Reading a nanobody interface on a Bacillaceae PRD domain-containing protein

A methionine on a helix offers its flexible, sulfur-bearing side chain at one side of this binding site. Further across lie other hydrophobic residues, several acidic ones and a short loop. The target is a PRD domain-containing protein from Bacillaceae, possibly just one domain of it, and the binder is a 119-residue nanobody. Every structure and binding verdict here is computed, and none is measured.

Target sequence: MKLEEYIERLRILLEQEVITTKSYEVALEAYNELLKVLNKTEVTQAEMLFTHLPMALTRINNEYIVEGPVKEIVDEIMNSKHFAIAKSQVDIIEENWGNVLPQGEKDFLYLHYTTVLDLNL

Starting nanobody: QVQLQESGGGLVQPGGSLRLSCAASGFTFSEKDMYWVRQAPEKGLEWVSTIYADDNFKYYKDSVKGRFTVSRDNAKNTLYLQMNSLKPEDAAQYYCATRESGSNNLSYRGQGTQVTVSS

Here is the predicted structure of the unmutated complex.
């Protein structure tokens, strides 16, 4: 998925009021940060992560709290090859969001980031 | 009243394939995240694969990635695990499972089906 394709997907979600403007802006920056760390112009199989991310931020903005992945999956994520990079990317999102993200949402972001990083590094 | 029944286990040679099935009843199958877990003799329960209800996102333990495929048929209330390129370390009792809302643990599982891999 190229940056232009992602911008169009985000625009549709924003126009349909599925996501907020803040969620749109933070998600777009997160995509650009991932392109930088991959040193690429597109991300293979990024659609699940980059649909999940603005939806997660909008849930947090609306004060919805979701349960994270089960403990066994969290343990697998934390032992994954690219967890350190995934954590760094999620830390940037949290900084740009301006508030602490719920741990359940961060764990799902780690799940998605490690999956995408495995396919692109 | 949750009921889960696994089938499709058996004896295969290394490199062989099996397809496991899990028949589900007593809950709204299409709304539940479903899990495959396994237990080898004298070992703890090990997570293998998950399929999420909302978007059918599939997640796998690293050691089975590329060899195993999880799928579901909501019309038949059935979960599947296609296991290819089987290795001796895959030998275990396989269970399908789901969790109770609010729990970090897998609360419900069936009786299991045995997978044996030997040369």
């Amino acid at each position: 998925m190229k940056l232009e394709e992602y911008i169009e997907r985000l625009r549709i979600l924003l126009e349909q009021e599925v996501i907020t403007t803040k969620s749109y802006e933070v998600a777009l920056e997160a995509y650009n940060e991932l392109l930088k760390v991959l040193n690429k112009t597109e991300v293979t199989q990024a659609e699940m992560l980059f649909t999940h991310l603005p939806m997660a931020l909008t849930r947090i903005n609306n004060e919805y709290i979701v349960e994270g992945p089960v403990k066994e999956i969290v343990d697998e994520i934390m032992n994954s090859k690219h967890f350190a990079i995934a954590k760094s990317q999620v830390d940037i999102i949290e900084e740009n969001w301006g508030n602490v993200l719920p741990q359940g949402e961060k764990d799902f972001l780690y799940l998605h980031y490690t999956t995408v990083l495995d396919l692109n590094l | 009243q949750v009921q889960l029944q696994e089938s499709g286990g058996g004896l295969v040679q290394p490199g062989g394939s099996l397809r496991l099935s899990c028949a589900a009843s007593g809950f709204t199958f299409s709304e539940k995240d479903m899990y495959w877990v396994r237990q080898a003799p004298e070992k703890g329960l090990e997570w293998v694969s998950t399929i999420y209800a909302d978007d059918n996102f599939k997640y796998y333990k690293d050691s089975v990635k590329g060899r195993f495929t999880v799928s579901r048929d909501n019309a038949k209330n059935t979960l599947y695990l296609q296991m290819n390129s089987l290795k001796p370390e895959d030998a275990a009792q396989y269970y399908c499972a789901t969790r109770e809302s609010g729990s970090n643990n897998l609360s419900y599982r069936g009786q299991g089906t045995q997978v044996t891999v030997s040369s």

Numbering runs sequentially along each chain and follows no antibody scheme. Mutations are always in the binder, and each variant is compared with its parent, the best design up to that point.

What is the binding verdict on F57R/Y59L? In the binder's CDR2, F57 rests against target M48, L111 and H112, while Y59 lies on target I73, I77 and L111. Strongly unfavorable: predicted binding is far weaker, and no reliable bound arrangement emerges. Removing both rings and bringing a charge to a largely hydrophobic surface probably spoils the fit, though the two effects cannot be separated.

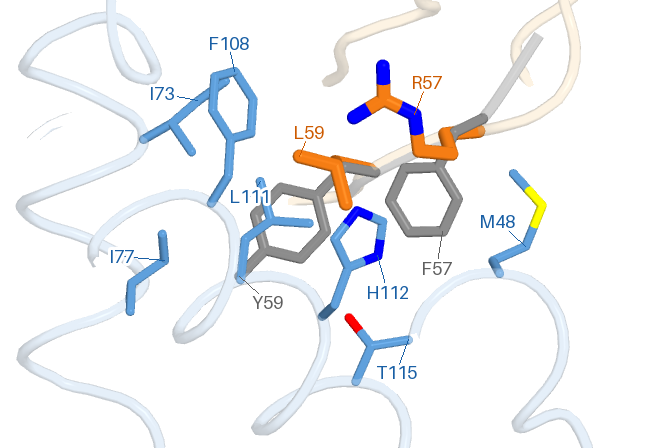
F57R/Y59L is overlaid on the parent's pose, with old side chains gray, new ones orange, and target M48, I73, I77, F108, L111, H112 and T115 blue. Throughout, dashed lines are the polar contacts of just the one model drawn; the discussion ignores those that don't recur across predictions.

Is binding tighter, looser or the same with F57R/N104K? The F57 ring again leaves target M48, L111 and H112, and CDR3 changes at N104, whose backbone hydrogen-bonds to that of target K71. Much looser, by prediction, with no dependable placement of the nanobody. Lysine could in principle keep a backbone bond, so arginine at 57 is the likelier culprit.

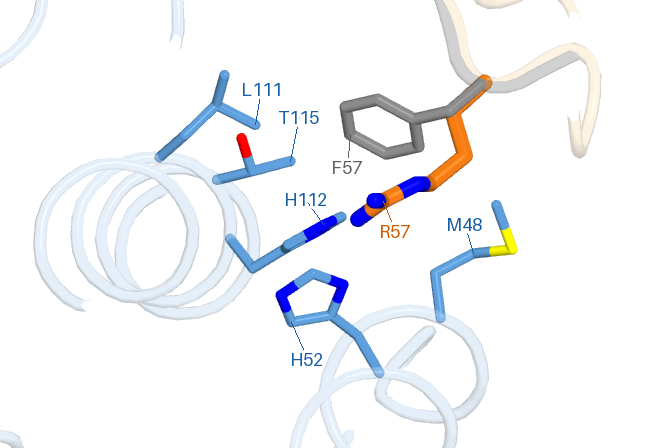
F57R is overlaid on the parent's pose beside target M48, H52, L111, H112 and T115.

Does Y35W/Y59W improve binding? Y35 in CDR1 touches target V70, and binder Y59 covers target I73, I77 and L111. No, predicted binding is far worse, and the geometry of the complex becomes uncertain. Both positions remain aromatic, which suggests that the bulk or shape of tryptophan is a poor match for at least one.

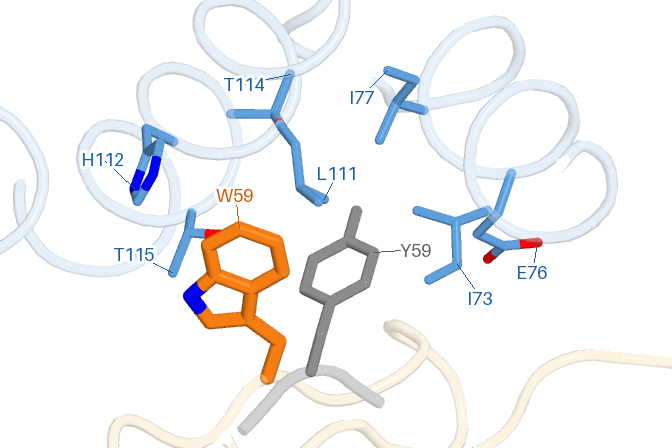
Y59W is shown with target I73, E76, I77, L111, H112, T114 and T115.

Compared with the parent, has binding improved in Y35V/F57S, which replaces the rings lying on target V70 and on target M48, L111 and H112? No, computed binding has declined sharply. There is no trustworthy structure to inspect, but such short side chains probably cannot reach the surfaces that the rings cover.

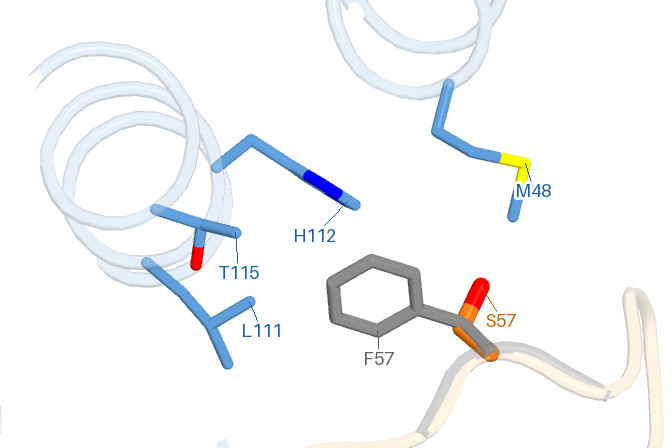
F57S is placed on the parent's pose near target M48, L111, H112 and T115.

Would R99Y/S103I make the complex more or less stable? Binder R99 forms a salt bridge with target E67, hydrogen-bonds to the G68 backbone and leans on V70, whereas binder S103 only grazes E67. Far less stable, the prediction says, and no clear binding mode remains. Tyrosine cannot replace arginine's charge beside this target loop, a plausible cause, although the isoleucine may contribute.

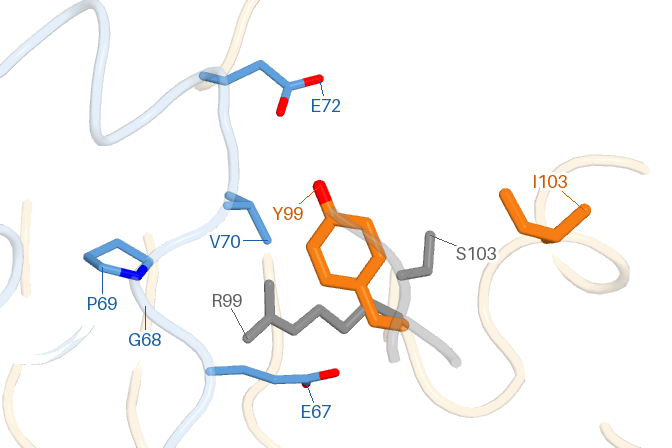
R99Y/S103I is superimposed on the parent's pose with target E67, G68, P69, V70 and E72.

What is the verdict on Y35R/D55I, where the old tyrosine contacts target V70 and the old aspartate contacts target M48? Unfavorable: modelled binding is much weaker, and the contacts cannot be assigned with confidence. Isoleucine seems a reasonable neighbor for methionine, so suspicion falls more on the charged arginine facing a nonpolar valine.

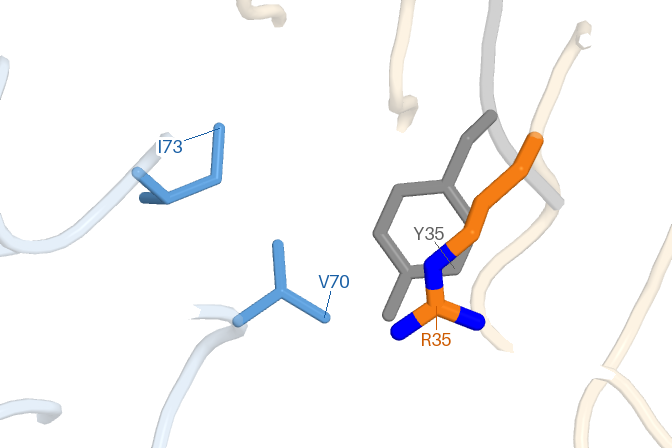
Y35R appears beside target V70 and I73.

Tighter, looser or the same for Y35I/F57L? Aliphatic side chains replace the ring on target V70 and the ring on target M48, L111 and H112. Far looser in the prediction, which settles on no convincing complex. Hydrophobicity alone appears insufficient, and at least one of these positions may need the reach and flat face of a ring.

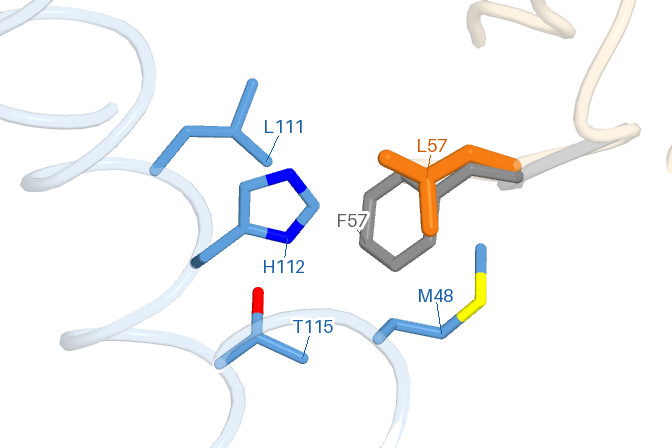
F57L is laid over the parent's pose with target M48, L111, H112 and T115.

Does Y52F/N105T improve binding? Y52 in CDR2 sits against target F108, while N105 in CDR3 has no lasting contact with the target. Yes, predicted binding improves, and this variant becomes the parent.

Binder F52 now meets target I73 and L111 as well as F108, and T105 brushes target V70 and E72. Binder F57 also gains contact with target T115, and binder Y59 with target E76. Shedding the tyrosine hydroxyl may let the ring settle into the hydrophobic patch without burying a polar group. The contacts point toward position 52, but the threonine could share the credit.

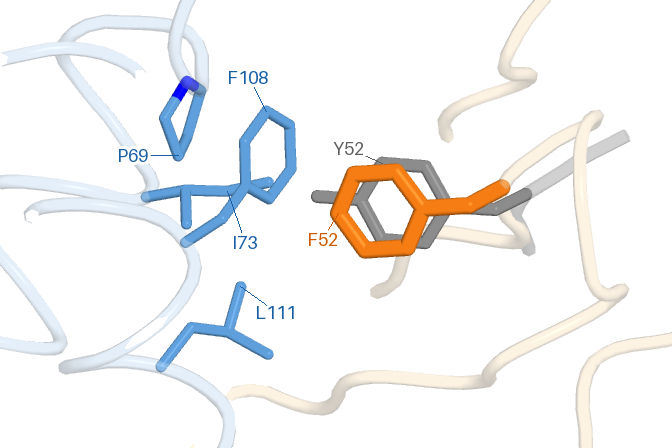
Y52F is shown among target P69, I73, F108 and L111.

Against this new parent, has F57H/S103I improved binding? Binder F57 now spans target M48, L111, H112 and T115, and binder S103 lightly touches target E67. No, predicted binding has fallen steeply, leaving the nanobody without a well-defined position. Histidine keeps a flat ring but is smaller and more polar, which may suit this patch poorly. S103I could also be at fault.

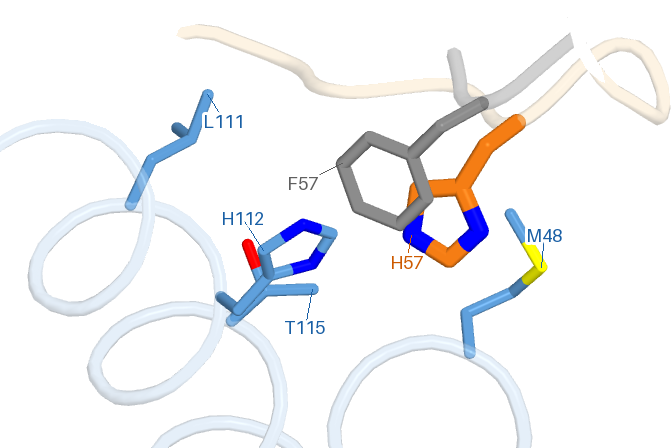
F57H is drawn with target M48, L111, H112 and T115.

If D55E/K58P went into CDR2, would the complex be more or less stable? D55 contacts target M48, and K58 has no consistent partner on the target. About equally stable, as modelled, so the parent stays. E55 still touches M48 and P58 still makes no steady contact, while the contacts of binder F57 with target T115 and binder Y59 with target E76 disappear. Both mutations seem tolerated together, and those lost contacts may be worth little.

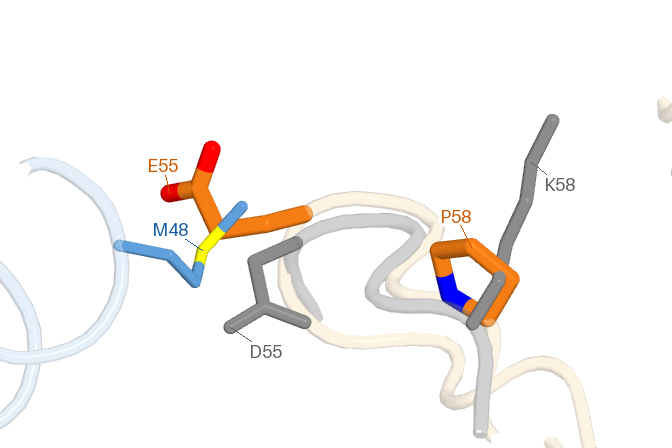
D55E/K58P is shown with target M48.

How does the verdict fall for D55R/F57N? Both old residues touch target M48, and F57 also reaches target L111, H112 and T115. Very unfavorably: expected binding is much weaker, with no credible docked structure. A small polar amide is probably a poor substitute for the phenyl ring, and the charge reversal at 55 may add to the cost.

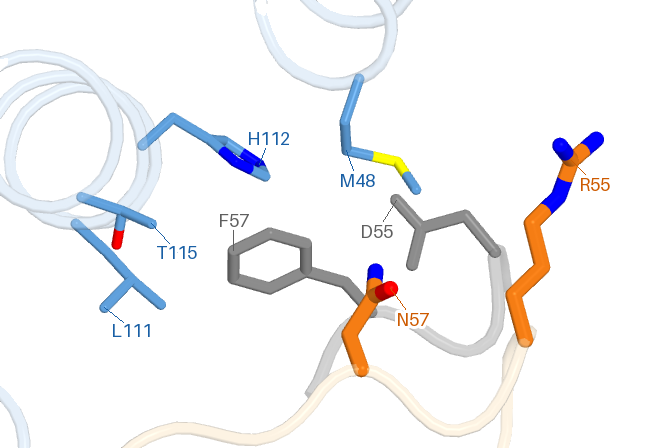
D55R/F57N appears with target M48, L111, H112 and T115.

Does T50F/F57S give tighter, looser or unchanged binding? It adds a ring where binder T50 touches target I73 and removes the one on target M48, L111, H112 and T115. Much looser, according to the computation, and the bound orientation is unresolved. The new ring does not make up for the missing one, and it may itself crowd I73.

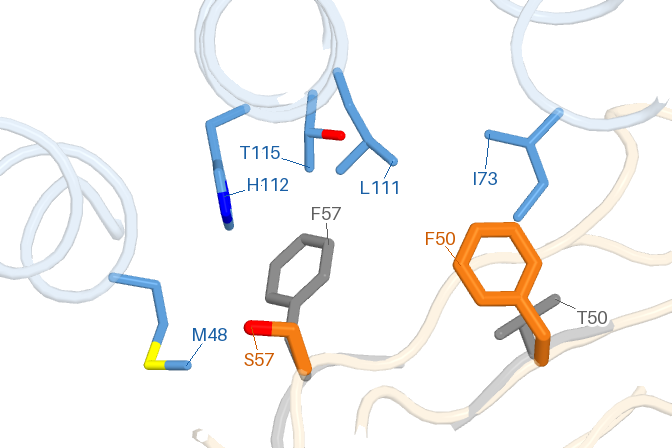
T50F/F57S is overlaid on the parent's pose with target M48, I73, L111, H112 and T115.

Is binding improved by F57H/N104T, which alters the ring on target M48, L111, H112 and T115 and the residue whose backbone pairs with target K71? No, it is predicted to be far worse, without a reliable complex. Histidine at 57 has now fared badly with different companions, strengthening the inference that it is the problem.

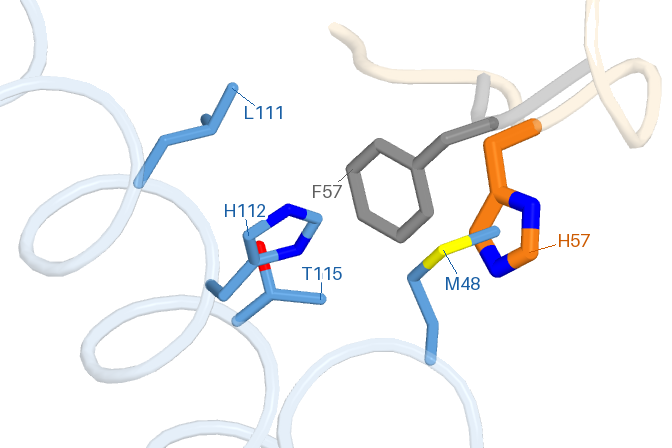
F57H is seen next to target M48, L111, H112 and T115.

Relative to the parent, has S101R/N104S improved binding? Binder S101 skims target E67, and binder N104 makes the backbone bond to target K71. No, predicted binding is on a par, and the parent is kept. R101 also only skims E67, forming no salt bridge despite the opposite charges. S104 preserves the bond to K71, as befits a main-chain interaction, and binder L106 gains packing against target E72 without an evident net benefit.

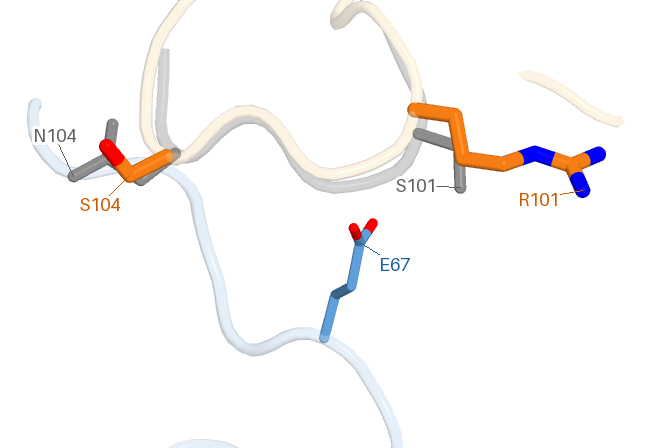
S101R/N104S is drawn with target E67.

Would the complex be more or less stable with Y35W/G102N? Binder Y35 lies on target V70, and the backbone of binder G102 hydrogen-bonds to target E67. Much less stable in the model, with no secure placement on the target. Tryptophan may be too large at 35, or asparagine may disfavor a loop shape that glycine allows.

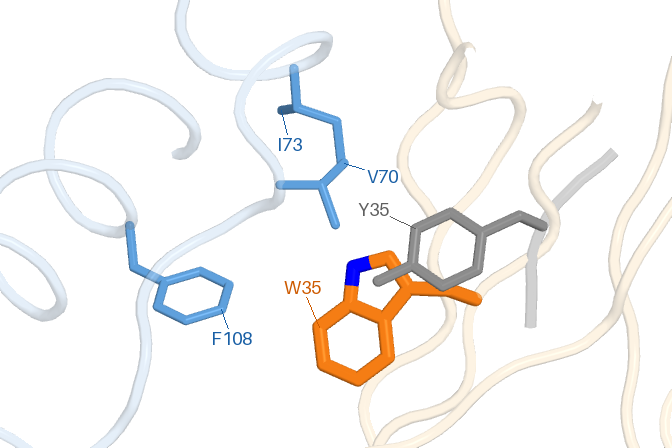
Y35W is shown near target V70, I73 and F108.

What is the binding verdict on F57M/R99L? F57 covers target M48, L111, H112 and T115, while R99 engages target E67, G68 and V70. Heavily unfavorable: computed binding is far weaker, and the interface is too uncertain to describe. Leucine can supply neither arginine's salt bridge nor its side-chain hydrogen bond, and methionine lacks a rigid ring, so both regions may suffer.

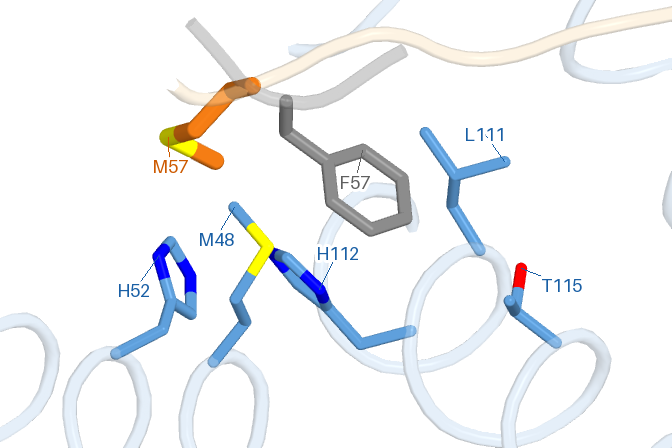
F57M appears with target M48, H52, L111, H112 and T115.

Is F57Y/G102R tighter, looser or the same? It adds a hydroxyl to the ring on target M48, L111, H112 and T115, and replaces the glycine whose backbone bonds to target E67. Looser, by prediction, though the complex remains well defined.

Y57 keeps the packing on M48, L111 and H112 and hydrogen-bonds to T115. R102 loses the backbone bond and merely grazes E67, and binder Y59 loses contact with target E76. Tyrosine seems to preserve much of phenylalanine's role, so the decline may come from position 102, although a cost from the hydroxyl cannot be excluded.

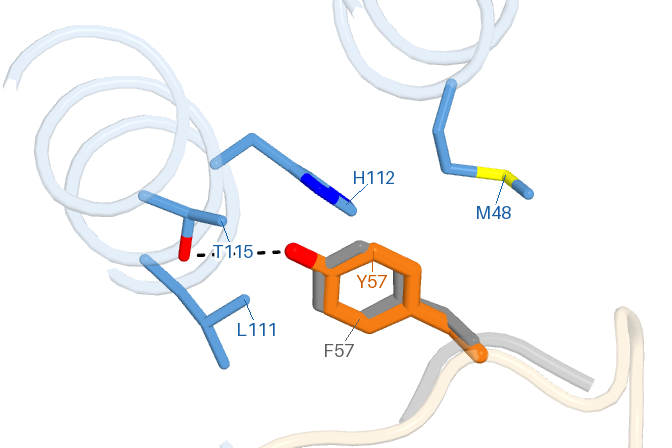
F57Y is shown against target M48, L111, H112 and T115.

Does N104D/L106I improve binding? In CDR3, N104 pairs its backbone with target K71, and L106 makes only glancing contact with target V70 and E72. Yes, predicted binding is stronger, and both mutations pass into the new parent.

D104 keeps the backbone bond, I106 now packs against V70 and E72, and binder T105 comes to rest on K71. Isoleucine branches closer to the backbone and may hold this stretch more snugly against the target. Aspartate could benefit from the nearby lysine's charge, but no salt bridge is seen, and neither mutation is tested alone.

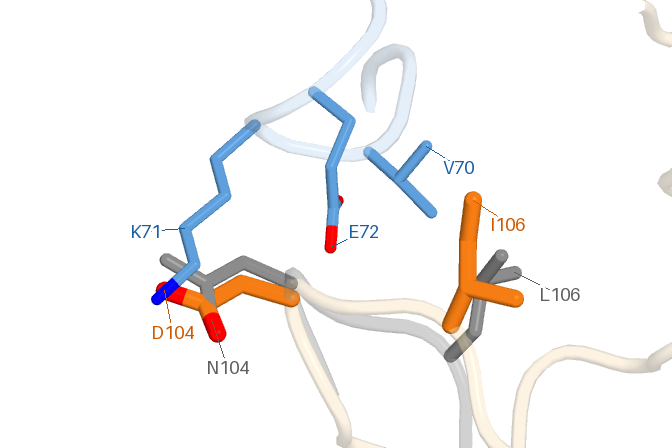
N104D/L106I is drawn with target V70, K71 and E72.

Compared with that parent, has F52L/T105N improved binding? Here binder F52 touches target F108 and L111, while binder T105 rests on target K71 and hydrogen-bonds to E72. No, expected binding has dropped greatly, and no dependable complex is found. Leucine may fail to reproduce the ring's packing against F108, and restoring asparagine may disturb the CDR3 contacts.

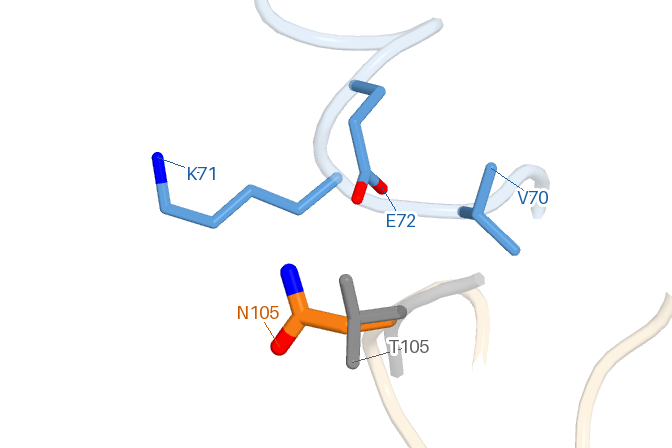
T105N is shown beside target V70, K71 and E72.

The best design overall carries Y52F/N104D/N105T/L106I. Its predicted binding is far better than that of the starting nanobody, and its interface is modelled with moderate confidence.

Final nanobody: QVQLQESGGGLVQPGGSLRLSCAASGFTFSEKDMYWVRQAPEKGLEWVSTIFADDNFKYYKDSVKGRFTVSRDNAKNTLYLQMNSLKPEDAAQYYCATRESGSDTISYRGQGTQVTVSS

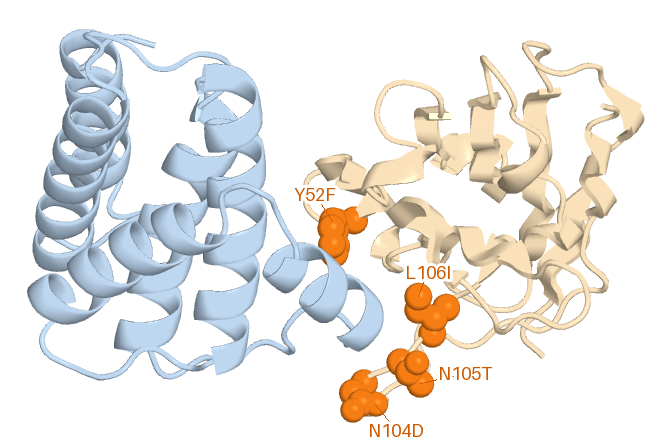
The whole final complex shows the target in pale blue and the binder in pale orange, with side chains that differ from the start as orange spheres.

The predictions favor an aromatic CDR2 across the target's hydrophobic helical surface: binder F52 on target F108 and L111, F57 on M48, L111, H112 and T115, and Y59 on I73, E76, I77 and L111. Binder Y35 on target V70 and the small T50 on target I73 complete this face. In the framework, which is never varied, W47 lies on target E72, I73 and E76, while K61 and K65 form salt bridges with target E76 and D118, respectively.

In CDR3 they favor a positive R99 and a flexible G102 facing target E67, a backbone bond from position 104 to target K71, and the beta-branched T105 and I106 along target V70 to E72. Position 104 keeps its bond as asparagine, serine or aspartate, and positions 55, 58 and 101 also show some latitude.

The predictions argue against aliphatic, small polar or charged replacements for the interface rings, against enlarging the tyrosines to tryptophan, and against giving up R99 or G102. Because the mutations come in pairs, these preferences are inferences, best supported at positions 35 and 57, where many different substitutions accompany weaker predicted binding.